Student: The target is a DUF6477 family protein from Ruegeria: MQDLMTMITTLHRPRLLARAAKFGALDYNRDRHLQRILGYGALPGTGAALIRLMEMEKEVNELRQEEDAGYSLVRHLVLLIALLGEAQLYQASRASHLN

The starting nanobody, numbered sequentially, is: QVQLVESGGGLVQAGDSLRLSCAASGRTSLIVNMAWFRQAPGKEREFVAAINRDSGSTYYADSVRGRFTISKDNAKNTVNLRMNSLKSEDTAIYYCAAKGPGISRSLPSGEDYDYWGQGTQVTVSS

Modelled complex:
Amino acid sequence: MQDLMTMITTLHRPRLLARAAKFGALDYNRDRHLQRILGYGALPGTGAALIRLMEMEKEVNELRQEEDAGYSLVRHLVLLIALLGEAQLYQASRASHLN
Amino acid sequence: QVQLVESGGGLVQAGDSLRLSCAASGRTSLIVNMAWFRQAPGKEREFVAAINRDSGSTYYADSVRGRFTISKDNAKNTVNLRMNSLKSEDTAIYYCAAKGPGISRSLPSGEDYDYWGQGTQVTVSS
Repeated sequence: MQDLMTMITTLHRPRLLARAAKFGALDYNRDRHLQRILGYGALPGTGAALIRLMEMEKEVNELRQEEDAGYSLVRHLVLLIALLGEAQLYQASRASHLN
Repeated sequence: QVQLVESGGGLVQAGDSLRLSCAASGRTSLIVNMAWFRQAPGKEREFVAAINRDSGSTYYADSVRGRFTISKDNAKNTVNLRMNSLKSEDTAIYYCAAKGPGISRSLPSGEDYDYWGQGTQVTVSS
């Protein structure tokens, strides 16, 4: 069973990387951070953004584990910051889900 | 890793049309944007057109706007460039490029692209 919030909060990443991402997420702004990650065009809703970010972060983490020359610590950090930031927005969205 | 392979280049007459294709393979979920660049002999590489993989938004250099059309097929991980009303100035090696996630400038700059194909020659004779 897949629970996006549980998966995000229990991601096993190096402590320094996770700590840096948590600090970066304090200033998360989806128009600045997410727009740069996903490029030009309309931003998706938080649920779709989380799925896409998790997909990309998984691939980047695999590059780190494989010690691939294409691995970028900055790219990985940027993805983790956006993942955490969108997760917080997702939780807020669930709490305010009124038709 | 992402690999890009261009096809469809060739020799054509001015006024003709040509269709380029770029196939992506490997870790294609890392692709956010795909673009075409070109480089004529003795000139710097220049931006031609770009498309966002998710939204489908497109962007064109002024020199090709109205003549070239970029399109995508996400199921096949391909991007196409239909080139109409070709001119001798369009003669160049055409490169497919792809951009992964990260800090991105709003302008289509070659420095922002992580993955590059080997290029396909387009020659427009008068």

Where does it sit?

Tutor: On the target's R36–A42 stretch, which runs from helix into loop, and on helical surfaces at R52–E66 and V74–L79. All structures and outcomes here are computed, with no experiment behind them. Each step alters the reference, the best design so far, which only an improvement replaces. Substitutions are always the binder's.

Student: Take L30→F/S57→L. In CDR1, L30 rests on target M56 and E59; in CDR2, S57 grazes target Y40 and G41. Does this at least match the reference?

Tutor: No, it is predicted to fall far short, with no reliable pose. Phenylalanine may be too bulky against the helix, though either change could be responsible.

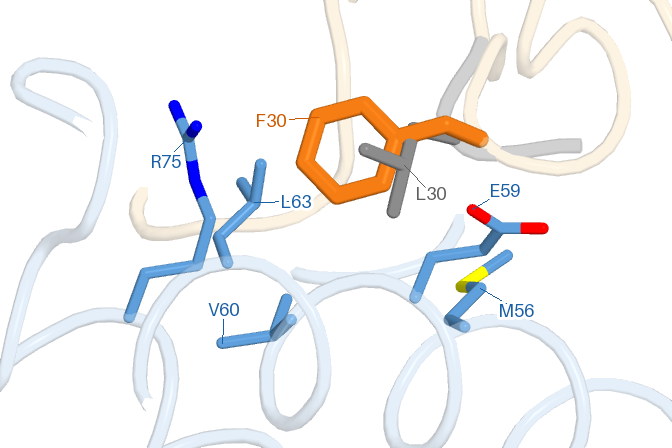
L30→F near target M56 and E59, with old side chains gray, new ones orange and target residues blue. Each close-up shows one of several predicted models, with close polar atoms joined by dashes; the text goes by what most predictions agree on, which may be fewer bonds.

Student: R27→E/S55→R: good idea or bad? R27 forms salt bridges with target E59, E62 and E66, while S55 skims the target's Y40–A42 loop.

Tutor: Bad; predicted binding drops sharply and no placement is trustworthy. Glutamate facing three glutamates probably repels them.

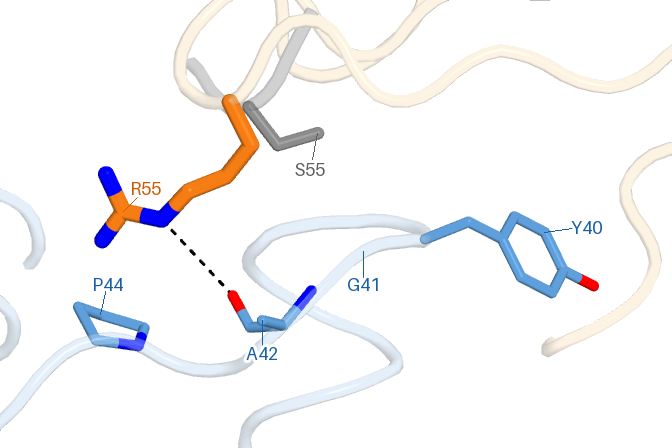
S55→R beside target Y40, G41 and A42.

Student: Evaluate N52→Y/Y59→L. Binder N52 contacts target Y40 and hydrogen-bonds to the backbone there and at L38; binder Y59 just brushes Y40.

Tutor: A better binder, as modelled, and the new reference. Y52 lies against target G39 and Y40, L59 against Y40, and binder S55 gains a hydrogen bond to Y40's backbone. Snugger packing around this loop plausibly outweighs the lost bonds.

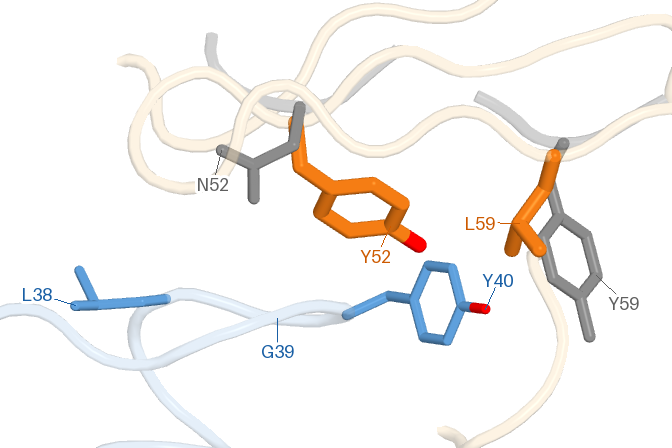
N52→Y/Y59→L with target L38, G39 and Y40.

Student: Does Y52→N/S55→G, changing two of those loop contacts, clear the bar?

Tutor: No, it is predicted to miss widely. N52 hardly reaches the loop, G55 has no steady contact, and binder D54 loses its salt bridge to target R52. The CDR2 contacts seem to support one another.

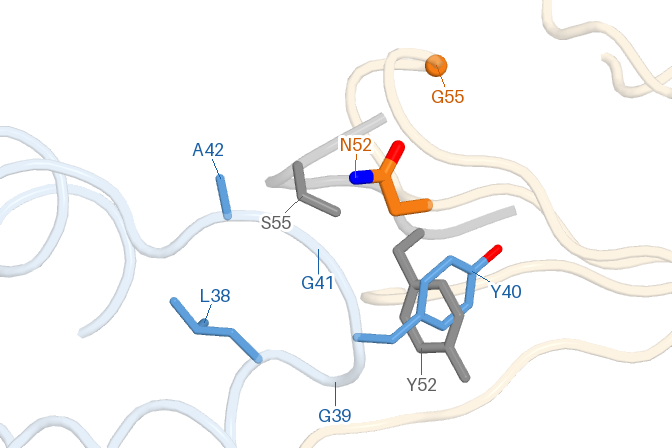
Y52→N/S55→G along target L38–A42.

Student: Is L30→V/L59→K a good idea? L30 touches target M56 and E59, and L59 target Y40.

Tutor: No, computed affinity drops. K59 still meets Y40, but V30 loses M56, probably because valine is too short.

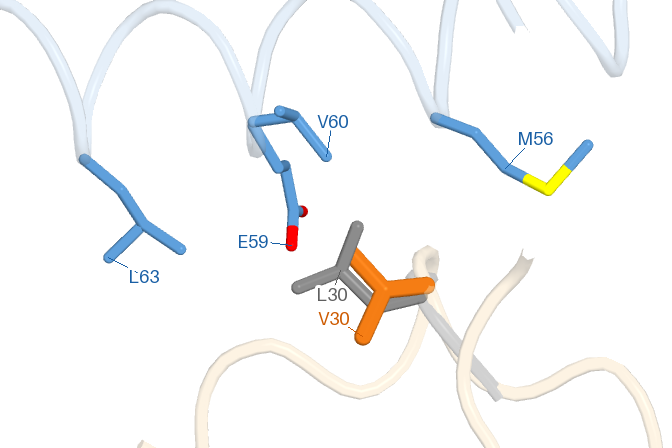
L30→V facing target M56 and E59.

Student: How does S55→G/S104→E rate? The serines hydrogen-bond to the target backbone, S55 at Y40 and CDR3's S104 at R36.

Tutor: Much worse in prediction, without a dependable pose. Disturbing both bonds together may be too costly.

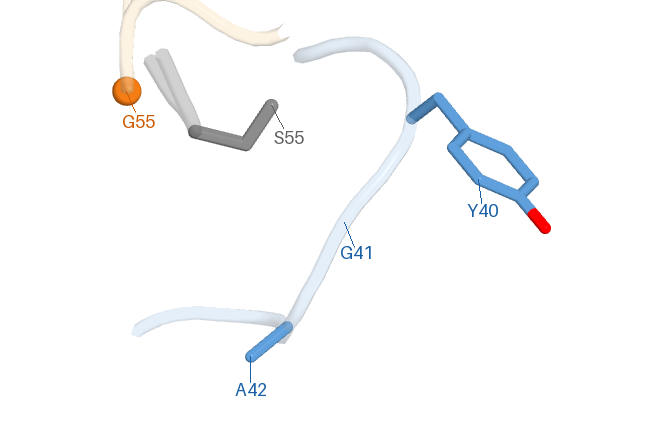
S55→G next to target Y40–A42.

Student: Does D54→E/L59→R keep up? D54 touches target L38 and pairs with target R52; L59 leans on target Y40.

Tutor: Yes, it is predicted to match the reference, which stays. Glutamate preserves the salt bridge, and arginine's long stem can apparently stand in for leucine against Y40.

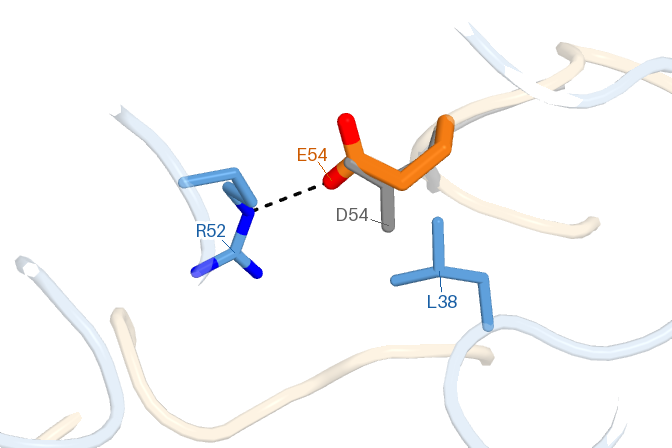
D54→E with target L38 and R52.

Student: Y52→V/D54→I: wise or unwise? Y52 covers target G39 and Y40, and D54 makes that salt bridge.

Tutor: Unwise; expected binding plunges and the pose becomes uncertain. Valine lacks the ring's reach and isoleucine the charge, so both could contribute.

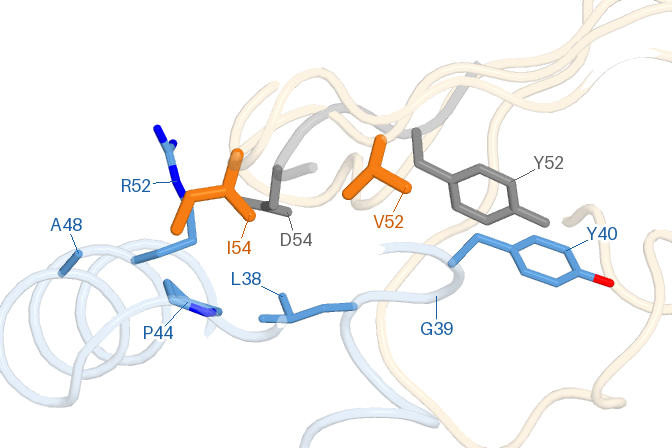
Y52→V/D54→I near target L38, Y40 and R52.

Student: Assess L30→F/S55→A, at the contacts with target M56 and E59 and with Y40's backbone.

Tutor: A far worse binder by prediction, with no convincing placement. Alanine lacks serine's hydroxyl, and phenylalanine again may crowd the helix.

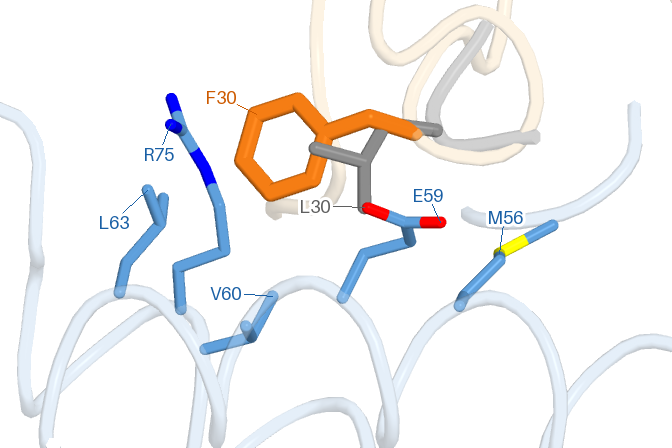
L30→F against target M56, E59 and V60.

Student: Does I103→T/Y115→D measure up? In CDR3, I103 grazes target R36 and Y115 has no steady partner.

Tutor: Yes, it is predicted to surpass the reference and replaces it. T103 only brushes target R36 and R75, and D115 makes no lasting contact, so the contacts don't explain the gain.

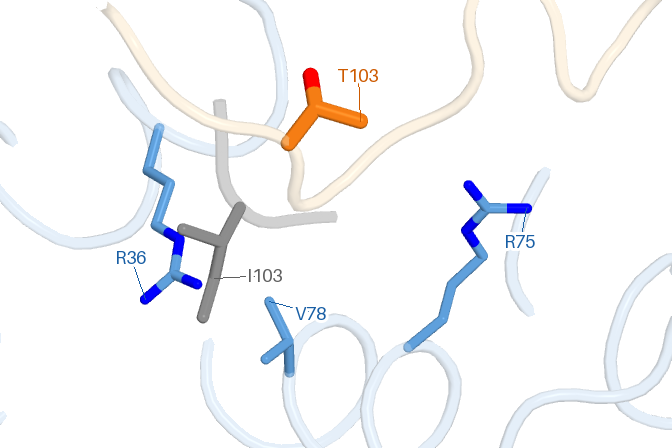
I103→T near target R36, R75 and V78.

Student: Good or bad: I31→P/S57→E? I31's backbone hydrogen-bonds to target R52, and S57 now rests on target Y40.

Tutor: Bad; modelled binding falls steeply, leaving no reliable pose. Proline may distort CDR1, and a charge may sit poorly against Y40.

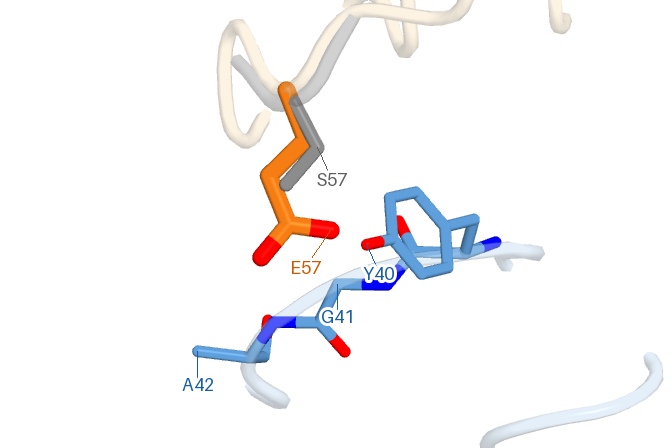
S57→E, laid onto the earlier design's pose, by target Y40–A42.

Student: Judge L30→Y/L59→K. L30 now touches target M56, E59 and V60, and L59 target Y40.

Tutor: Predicted to be much worse, with its placement in doubt. An earlier variant with K59 kept its pose, so the bulky tyrosine is the likelier cause.

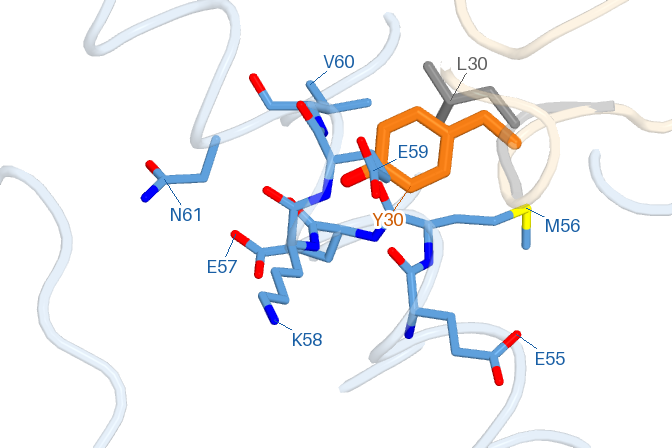
L30→Y, laid onto the earlier design's pose, along target E55–N61.

Student: Is L30→K/S55→I at least as good? It alters that same helix contact and the bond to target Y40's backbone.

Tutor: No, it is predicted to trail badly and finds no credible pose. Lysine brings charge to a partly greasy patch, and isoleucine's side chain cannot hydrogen-bond; either might hurt.

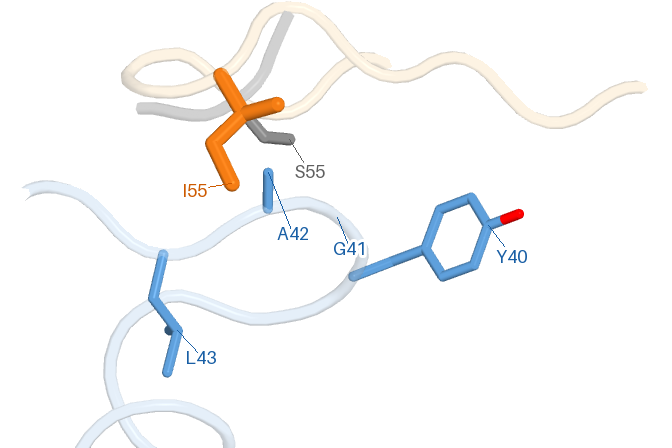
S55→I, laid onto the earlier design's pose, beside target Y40–L43.

Student: Is R27→Y/D54→R sensible? R27 pairs with the target's glutamates, D54 with target R52.

Tutor: No, predicted binding collapses, along with confidence in the pose. Both charge pairings are removed, and R54 probably repels target R52.

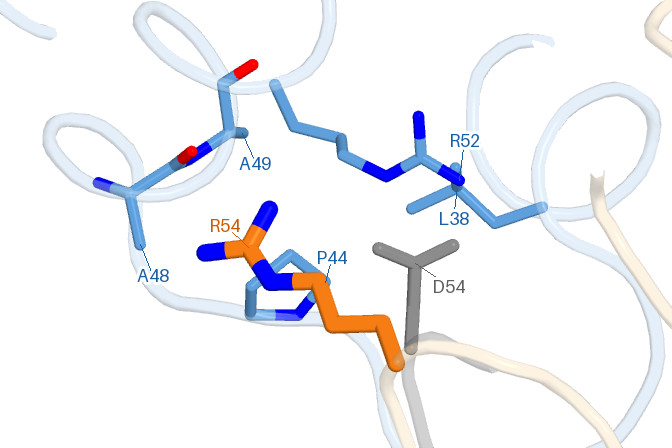
D54→R, laid onto the earlier design's pose, near target L38 and R52.

Student: Evaluate L30→V/D54→N, at the contacts with target M56 and target R52.

Tutor: Far worse as computed, with no settled placement. V30 was less damaging in the earlier pairing, which suggests D54's charge matters.

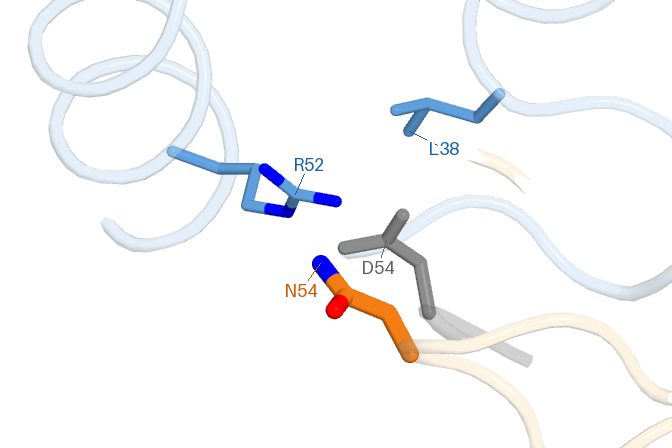
D54→N, laid onto the earlier design's pose, with target L38 and R52.

Student: Does S29→A/N33→S reach the standard? In CDR1, S29's backbone bonds to target R52, while N33 has no steady contact.

Tutor: Yes, it is predicted to exceed it and becomes the reference. A29 keeps the bond and adds contact with target E59. That may help, though S33, still without a partner, could act through loop shape.

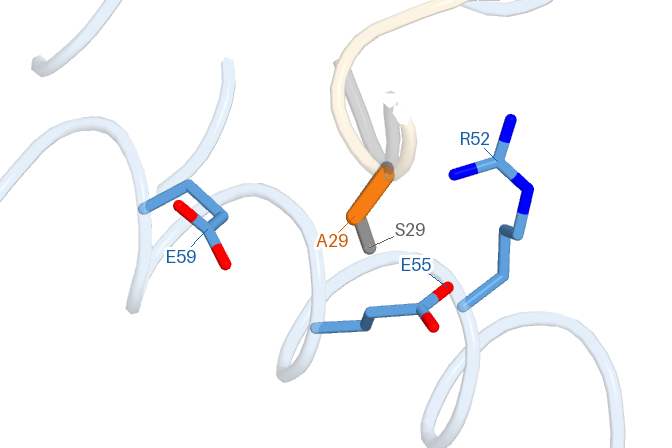
S29→A among target R52, E55 and E59.

Student: R27→K/R105→T: good move or bad? R27 bridges to target E59, E62 and E66; CDR3's R105 skims target R36.

Tutor: Neither; predicted binding holds steady and the reference stands. K27 keeps the bridges to E62 and E66, while the backbone of binder T28 and A29 bonds to E59, perhaps compensating. T105 stays peripheral.

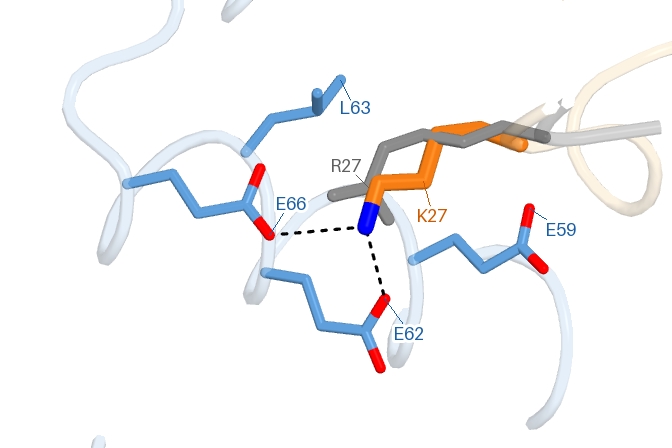
R27→K with target E59, E62, L63 and E66.

Student: Rate G100→D/T103→D. G100 grazes target R75, and T103 now nestles against target V74 and R75.

Tutor: A worse binder, by prediction. D100 gains a salt bridge to R75, but D103 loses its contacts and binder P101 no longer lies against R75. The close fit seems worth more than the added bridge.

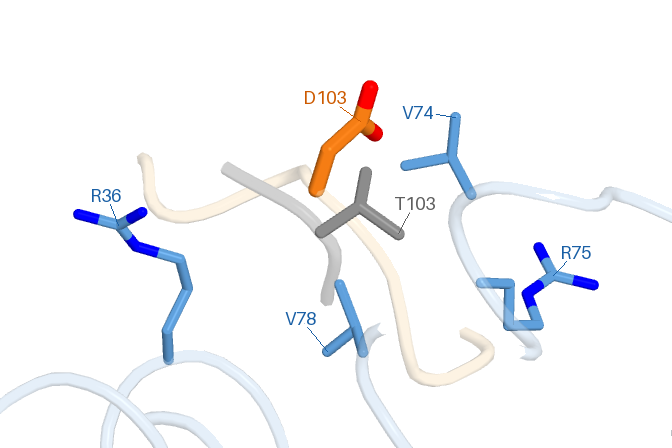
T103→D near target V74, R75 and V78.

Student: Does S55→G/D114→S hold its own? S55 bonds to target Y40's backbone, and CDR3's D114 pairs with target R75.

Tutor: No, it is predicted to fall short. G55 merely brushes target A42 and S114 has no steady partner, so two lost polar links probably explain it.

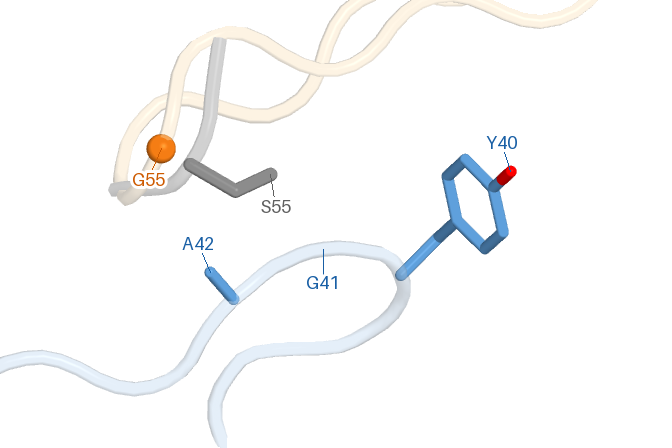
S55→G beside target Y40, G41 and A42.

Student: Which design is best overall?

Tutor: The one carrying S29→A/N33→S/N52→Y/Y59→L/I103→T/Y115→D, predicted to bind far better than the start, with a confidently modelled interface: QVQLVESGGGLVQAGDSLRLSCAASGRTALIVSMAWFRQAPGKEREFVAAIYRDSGSTLYADSVRGRFTISKDNAKNTVNLRMNSLKSEDTAIYYCAAKGPGTSRSLPSGEDYDDWGQGTQVTVSS

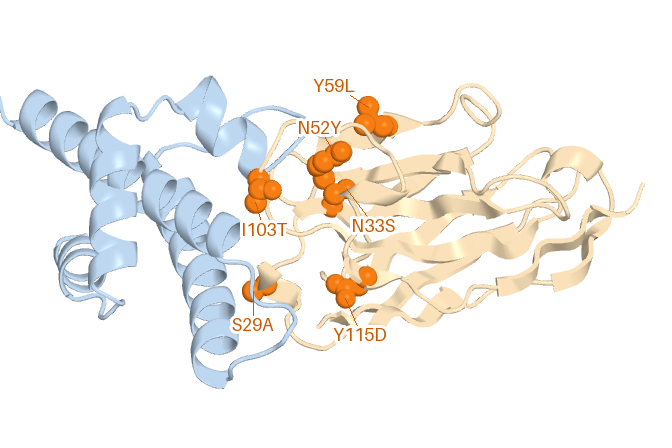
The final complex, target pale blue and binder pale orange, with side chains that differ from the start as orange spheres.

Student: So what does this target want?

Tutor: Substitutions came in pairs, so single-position lessons are inferences. The predictions favor complementary charges: arginine or lysine at binder 27 for target E59, E62 and E66, aspartate or glutamate at binder 54 for target R52, and D114 for target R75.

They also favor close fit: binder L30 against target M56 and V60, with A29 beside it; binder Y52 and a leucine or arginine at 59 around target Y40; binder S55 bonding to that loop's backbone; and binder P101 and T103 against target R75.

They argue against removing or reversing those charges, putting aromatic, shorter or charged residues at binder 30, replacing S55, or trading CDR3's packing for an extra salt bridge.